# Reshaping a minibinder against a Herbaspirillum AAA family ATPase

Our target was an AAA family ATPase from Herbaspirillum, possibly just one domain of it: MSRFFLLHESFRLLIADNVLPILAGRLISTLLAELKWRGFAVVEEPGRRVVAAEMRSGGMALPWIDMVAFVHRVIRLALDDLNAAQASLGPVFFDRGLVDALSALASLTKEKPDEIWVNNACTYHRCAFMIPPWPEIYVQDSERRHDFKQALSEYNRLIGAYPAYGYDLRTVPKLPVSQRADFILDQLNGLSQ

Our starting point was this 63-residue minibinder: MSIKDTPKAKEVAKKVAKELLEEYGEDFKKAMGSPDEDGMIEYVLNHFEKSPELYEKFEKLYS

Predicted structure:
């Protein structure tokens, strides 16, 4: 994978957002839309795509039915996404990926992950951009406060998991979406020098 | 009497459907082609029928 880029790195944005039972954050989706509008290749988070496919097919690999089966499907889709990104000439921003899925699997089961999964999880760009959960998104009622606690717990797990796969974490500051995109691009431009 | 027809299962399915619509409403629209609450309730009831363990899980959660 890294051999496709002579002194070039595929930029893969791994943003952890811990809104369970799905792994989608509104803050991440607006940031990806901004990066896409600026002309960058983006890969939407695989969990929602698995959910839509399972609902369409009547399948049981859904987070509220069988979380382990769901995570296995997420792993397969994330691998497909990573393989497809080899065709891109510039940076590709991923909304979550293999690290997130493997970390979730490790929290659910004691099974050793497939060596192919682990090896591929190490091939993203060395910088992972983290967006911690913002409490004001969750502060509408007591159920939303439980959602924040779950999101924070997942975020805290991922800040340990990413370095274990060799990634350098960069926290995205709490800014308007355009400025968050500026921050990410400035960080990546500094690394290419 | 199938599990789908019991009043308790319908009550539990309504609660599950409400949460699924809040979290997966756009995904449900894309997958099922109909975004109404009754469709999601029936979807949940069908899964309860396929998996009594799933029904038991949510009955305990919302009891």
């Amino acid at each position: 994978m890294s051999r496709f880029f002579l002194l070039h790195e595929s930029f893969r944005l791994l943003i952890a957002d811990n809104v369970l039972p799905i792994l989608a954050g509104r803050l991440i989706s607006t940031l990806l839309a901004e990066l896409k509008w600026r002309g960058f290749a983006v890969v939407e988070e695989p969990g929602r795509r698995v959910v839509a496919a399972e609902m369409r097919s009547g399948g049981m690999a859904l987070p509220w039915i069988d979380m382990v089966a769901f995570v296995h499907r997420v792993i397969r889709l994330a691998l497909d996404d990573l393989n497809a990104a080899q065709a891109s000439l510039g940076p590709v921003f991923f909304d979550r990926g293999l690290v997130d899925a493997l970390s979730a699997l490790a929290s659910l089961t004691k099974e050793k992950p497939d060596e192919i999964w682990v090896n591929n999880a190490c091939t993203y760009h060395r910088c992972a951009f983290m967006i911690p959960p913002w409490p004001e998104i969750y502060v509408q009622d007591s159920e939303r406060r439980h959602d924040f606690k779950q999101a924070l717990s997942e975020y805290n797990r991922l800040i340990g998991a990413y370095p274990a796969y060799g990634y350098d974490l960069r926290t995205v500051p709490k800014l308007p979406v355009s400025q968050r995109a500026d921050f990410i691009l400035d960080q990546l431009n500094g690394l290419s020098q | 009497m199938s599990i789908k027809d019991t009043p308790k299962a319908k009550e539990v399915a309504k609660k599950v459907a409400k949460e699924l619509l809040e979290e997966y409403g756009e995904d449900f629209k894309k997958a099922m082609g109909s975004p109404d609450e009754d469709g999601m309730i029936e979807y949940v009831l069908n899964h309860f029928e396929k998996s009594p363990e799933l029904y038991e899980k949510f009955e305990k959660l919302y009891s």

Everything here was computed: the structures are models, and each verdict on binding is a prediction drawn from a modeled interface, never a measurement.

The site combined a target helix, carrying R48, V51, A52, M55 and R56, with a loop carrying M60, W64 and I65. The binder's first helix lay across both, with Y24 against the target's V51, M55 and W64, and D27 in a salt bridge with the target's R48. Its second and third helices mainly met the loop. We'll compare each mutant with the running best, initially this starting design.

## E to M at position 23

With E to M at position 23, predicted binding came out probably weaker than for the running best. In the binder's first helix, the glutamate had rested against the target's P21 and made a backbone hydrogen bond with its R48. Methionine kept the bond but lost the proline contact, which may explain the dip.

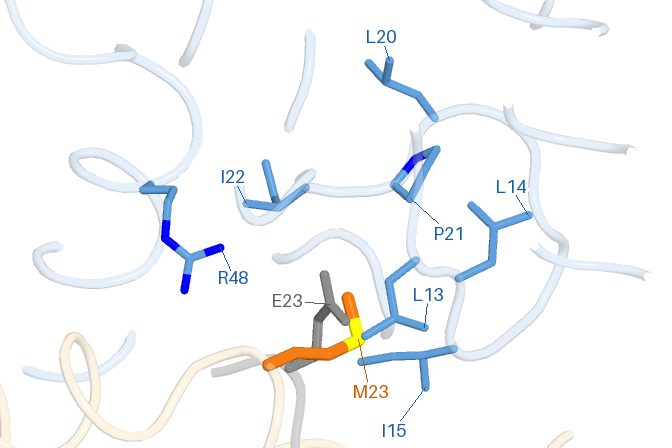
E to M at position 23, with the old side chain gray, the new one orange, and target residues, including P21, I22 and R48, blue. These views use one predicted model apiece and draw its polar contacts as dashes; some don't hold up in repeat predictions, and the text doesn't count them.

## Y to W at position 24, A to Y at 31, L to I at 54

If these three replacements were introduced, the prediction went, binding would weaken greatly. The binder's Y24 had occupied the middle of the site, A31 had sat against the target's A52, M55 and R56, and L54 against its I65. The mutant had no reliable placement. Two enlarged side chains could have crowded the interface, but we can't apportion the blame.

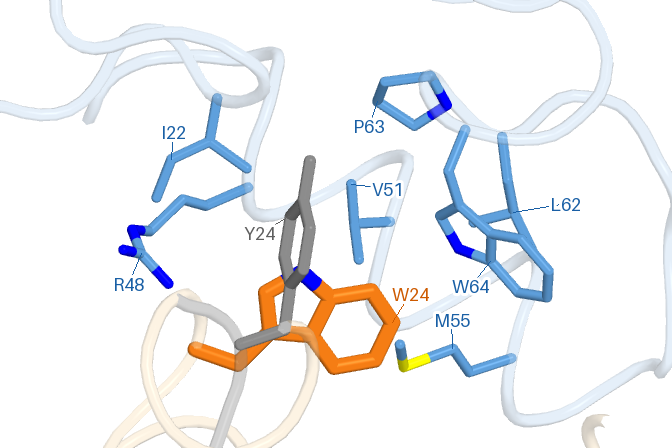
Y to W at position 24, overlaid on the earlier pose, near the target's V51, M55 and W64.

## E to L at position 23, A to Y at 31, K to F at 57

The short version for this trio: likely worse binding. The binder shifted. Its L23 touched the target's I22 instead of P21, and Y31 lost the target's A52. In the third helix, F57 traded lysine's hydrogen bond to the target's W64 backbone for contact with M67 and L108. The move also brought binder E19 near target D147, both negative, and that may have added to the cost.

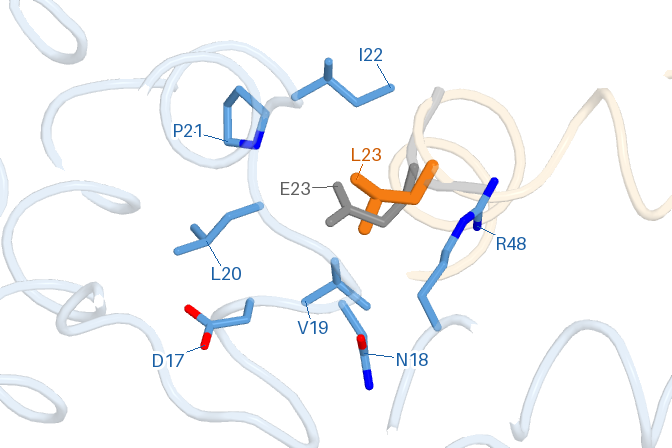
E to L at position 23, near the target's P21, I22 and R48.

## Y to W at position 24

Applied alone to the running best, Y to W at position 24 disfavored predicted binding. No trustworthy pose emerged. Tryptophan is aromatic too, but its larger double ring may not fit where tyrosine did, among the target's V51, M55 and W64.

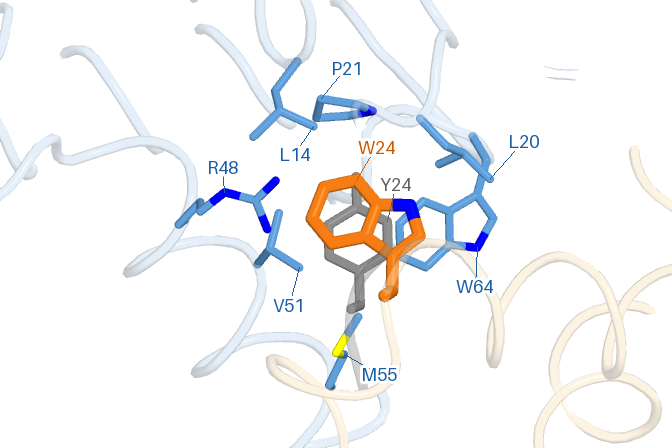
Y to W at position 24, with the target's V51, M55 and W64.

## L to V at position 20, D to N at 27

With these two replacements, predicted binding came out far weaker. The binder's L20 had leaned on the target's W64, while D27 paired with its R48. Valine has less reach, and neutral asparagine cannot form a salt bridge. Either could explain why the mutant found no convincing position.

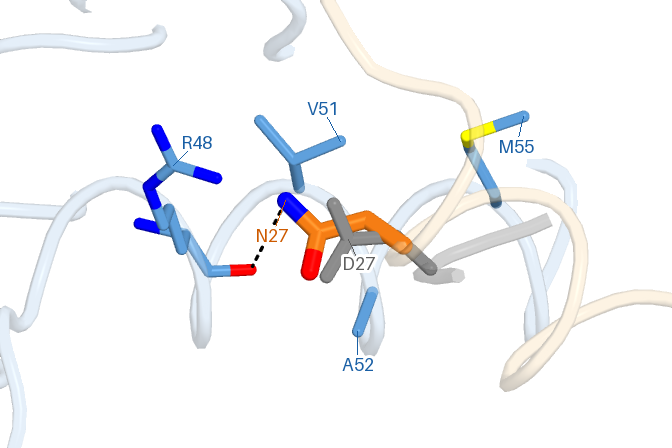
D to N at position 27, near the target's R48, V51 and A52.

## E to K at position 23

If lysine replaced glutamate here, binding was expected to weaken. The model could not place this mutant with confidence, so we can't tell what became of the contacts with the target's P21 and R48. The replacement reversed a charge near an arginine, but that alone doesn't establish a cause.

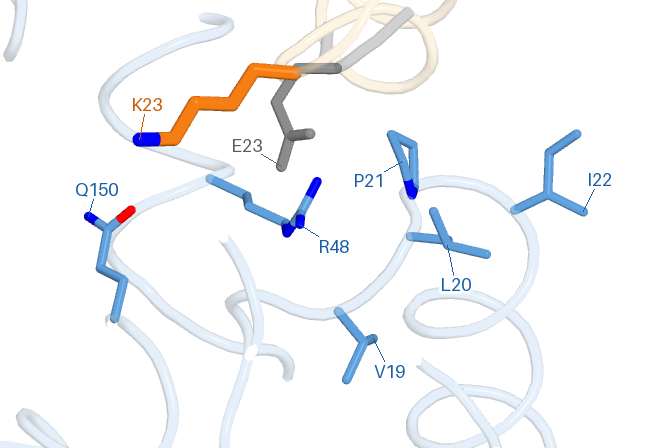
E to K at position 23, with the target's P21, I22 and R48.

## E to M at position 23, M to F at 32

The short version for this pair: likely better binding. The binder's M23 kept the backbone hydrogen bond with the target's R48 and now touched both P21 and I22. Further along the first helix, M32 had only grazed the target's M55, whereas F32 settled against it, although A31 lost the target's A52.

Remember that M23 alone had probably hurt. That points to the phenylalanine, at least in this company, and a flat ring does make a good partner for methionine. This mutant became the running best.

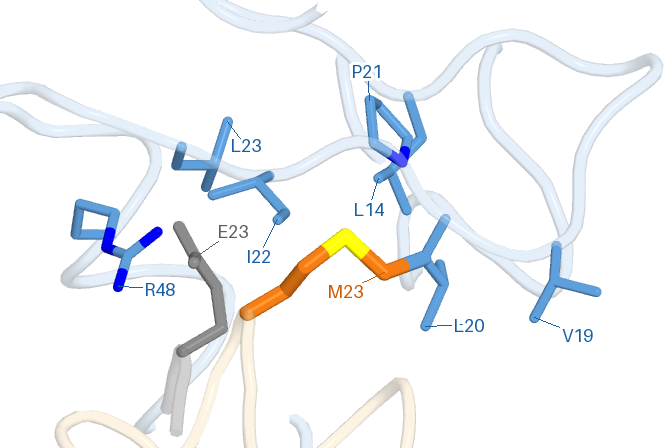
E to M at position 23, among the target's P21, I22 and R48.

## Y to F at position 24, K to E at 50

Applied to the new running best, these replacements strongly disfavored predicted binding, leaving no dependable pose. The binder's Y24, against the target's V51 and W64, lost only its hydroxyl. K50, in the second helix, had hydrogen-bonded to the target's G58 backbone, and glutamate cannot donate such a bond. Either loss might have mattered.

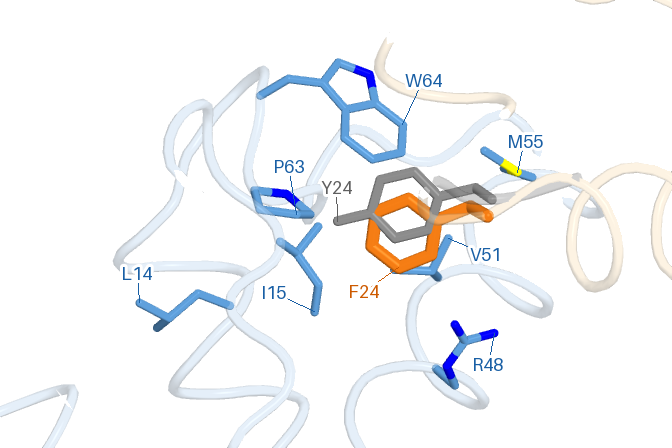
Y to F at position 24, near the target's V51, M55 and W64.

## Y to A at position 24, K to I at 57

With this pair, predicted binding came out far weaker, and the pose was unresolved. Alanine removed the ring that had met the target's V51 and W64, while the binder's K57 had by then only skimmed W64. The missing ring is a natural suspect, though it wasn't tested separately.

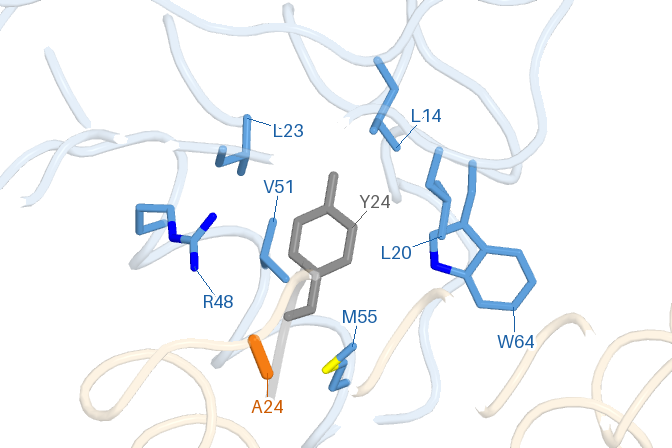
Y to A at position 24, overlaid on the earlier pose, near the target's V51, M55 and W64.

## H to L at position 47

If leucine replaced this second-helix histidine, binding was predicted to improve. Both side chains touched the target's M60 and I65, and the binder's A31 regained the target's A52. So the partners at position 47 stayed the same, but the chemistry changed: those greasy neighbors presumably suited leucine better than a polar ring. We carried L47 forward.

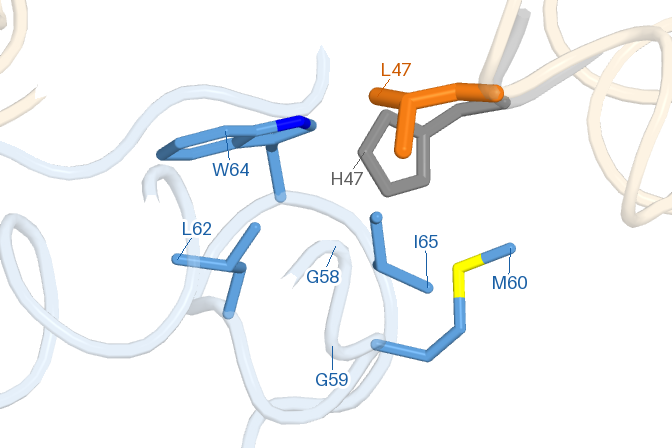
H to L at position 47, beside the target's M60, W64 and I65.

## A to G at position 9, S to H at 51

The short version here: likely no change in binding. Position 9 had no stable target contact either way. In a binder loop, H51 pressed against the target's M60, which serine had only brushed, but K50 lost its hydrogen bond to the target's G58. Perhaps gain and loss canceled. The running best stood.

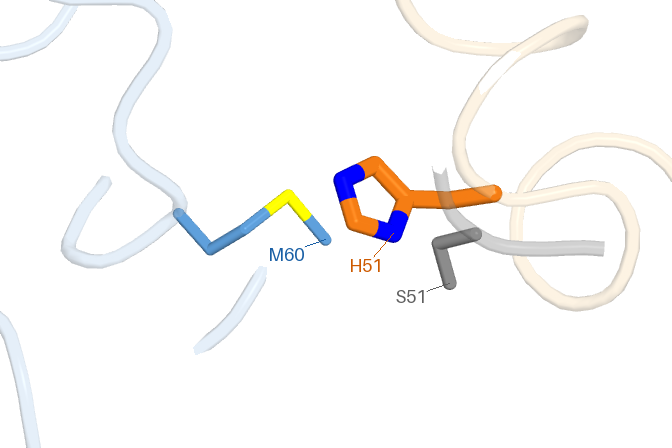
S to H at position 51, next to the target's M60.

## P to R at position 35, G to H at 39, L to F at 61

Applied together, these replacements favored predicted binding, and all three entered the running best. They sat in a binder loop, the second helix and the third helix, respectively. None touched the target consistently, before or after, so the contacts don't explain the gain, and we can't credit any one of them.

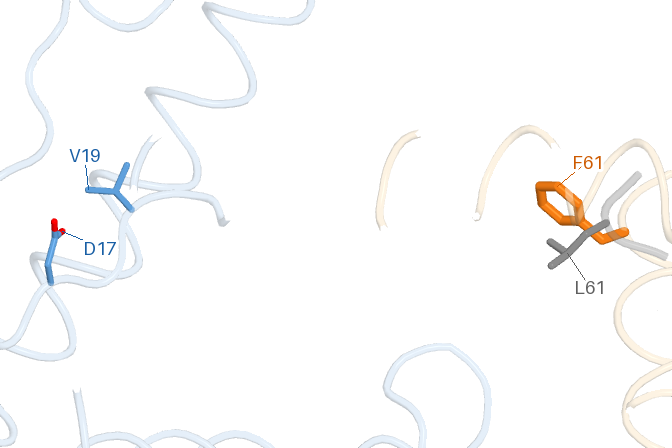
L to F at position 61, with the target's D17 and V19.

## M to K at position 23

With M to K at position 23, predicted binding came out about equal to the running best, which stayed in place. Both side chains made only glancing contact with the target's R48. Lysine had hurt in the starting design, so the effect of this position seems to depend on the rest of the binder.

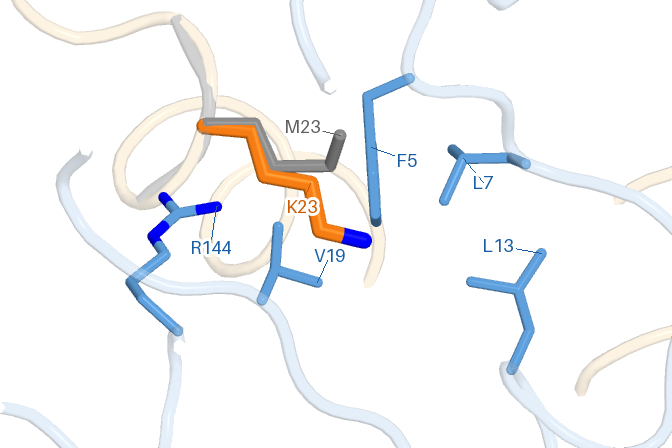
M to K at position 23, with the old binder overlaid on the new pose and the target's L13, V19 and R144 drawn.

## A to F at position 31, L to H at 47

If both were introduced, binding was expected to weaken sharply. The mutant had no credible pose. Phenylalanine added bulk where alanine had nestled against the target's A52 and R56, while histidine undid the leucine beside the target's I65. Both could have contributed.

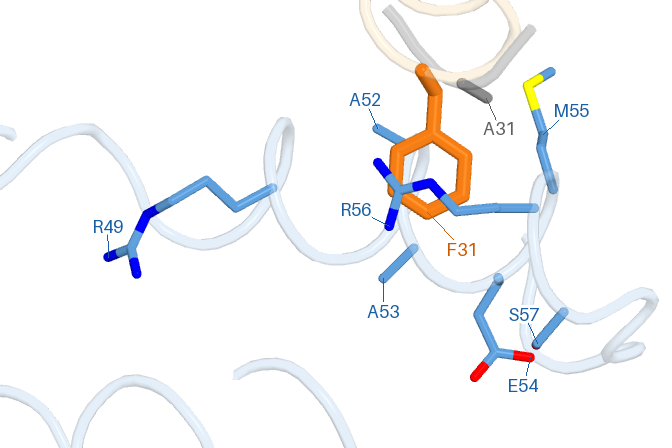
A to F at position 31, overlaid on the earlier pose, near the target's A52, M55 and R56.

## L to W at position 54

The short version for this third-helix replacement: likely worse binding. Leucine had rested on the target's I65. Tryptophan kept that contact, reached the target's W64 and hydrogen-bonded to its backbone, while the binder's K50 gained the target's M60. Notice that extra contacts brought no predicted benefit, and they don't tell us why.

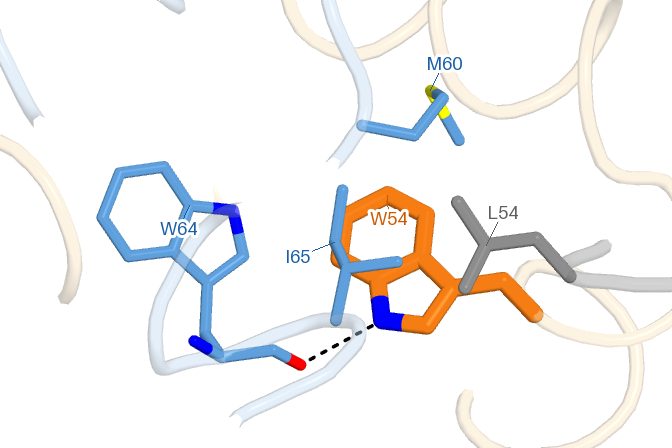
L to W at position 54, beside the target's M60, W64 and I65.

## D to S at position 27, A to V at 31, F to L at 58

Applied to the running best, this set disfavored predicted binding. The binder's S27 gave up the salt bridge with the target's R48, V31 added the target's M55, and L58 lost a faint touch on its W64. Elsewhere, binder E22 paired with target R144, but binder K30 and F32 let go of target A52 and R56, respectively. The losses apparently outweighed the gains.

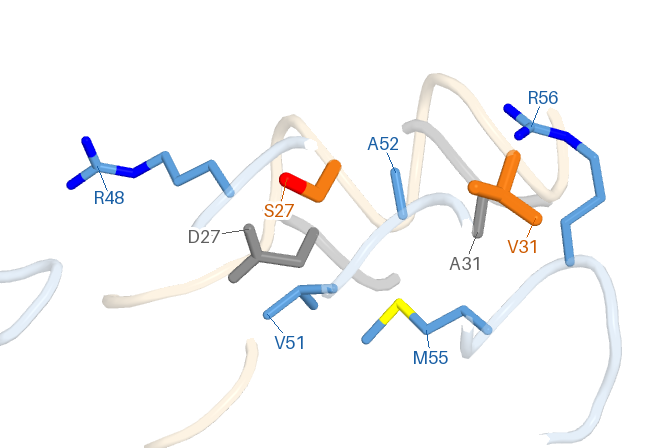
A to V at position 31 and D to S at 27, along the target's R48, V51, A52, M55 and R56.

## D to S at position 27, F to M at 28, S to W at 51

With these three, predicted binding came out weaker. The binder's S27 swapped its salt bridge for a hydrogen bond to the target's R48 backbone. M28 kept phenylalanine's contact with the target's M55, and W51 spread onto its M60 and I65. The binder shifted, gaining contacts through M40 and Y43 but losing others through K30, F32 and K50. Every mutant lacking D27 fared worse, which suggests the salt bridge mattered, though each carried other replacements.

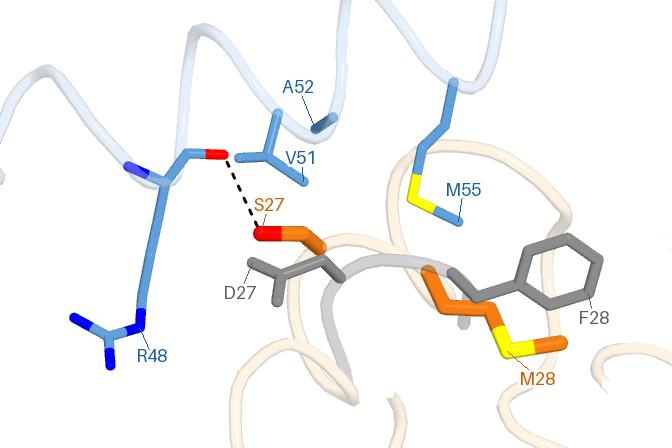
D to S at position 27 and F to M at 28, near the target's R48, V51, A52 and M55.

## The resulting design

The overall best carried M23, F32, R35, H39, L47 and F61: MSIKDTPKAKEVAKKVAKELLEMYGEDFKKAFGSRDEDHMIEYVLNLFEKSPELYEKFEKFYS

Its interface was confidently modeled, and its predicted binding was far better than the starting design's.

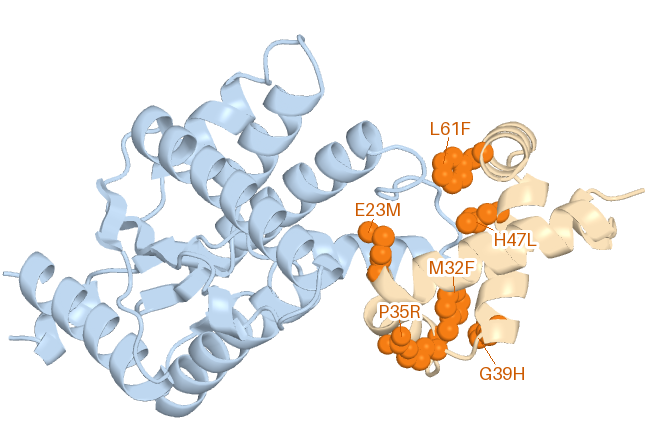
The final complex, with the target pale blue, the binder pale orange, and side chains that differ from the start as orange spheres.

## What this target wants

The predictions favored hydrophobic side chains of the right size. On the binder, that meant Y24 against the target's V51, P63 and W64, L20 on its W64, and aromatic F28, F32 and Y43 around its M55. Leucines at binder positions 47 and 54 suited the target's I65, and a small alanine at 31 fitted against its A52 and R56.

Polar contacts framed that patch. Binder D27 paired with target R48, K30 with target E44, and K50 with the target's G58 backbone. One like-charge pairing remained, between binder E22 and target E143.

The predictions argued against tryptophan at binder positions 24 and 54, and favored leucine over histidine at 47. Less directly, since these changes came in combinations, they discouraged other replacements at 24, enlarging 31 and removing the acid at 27. Against this target, they favored keeping that snug fit over simply adding bulk.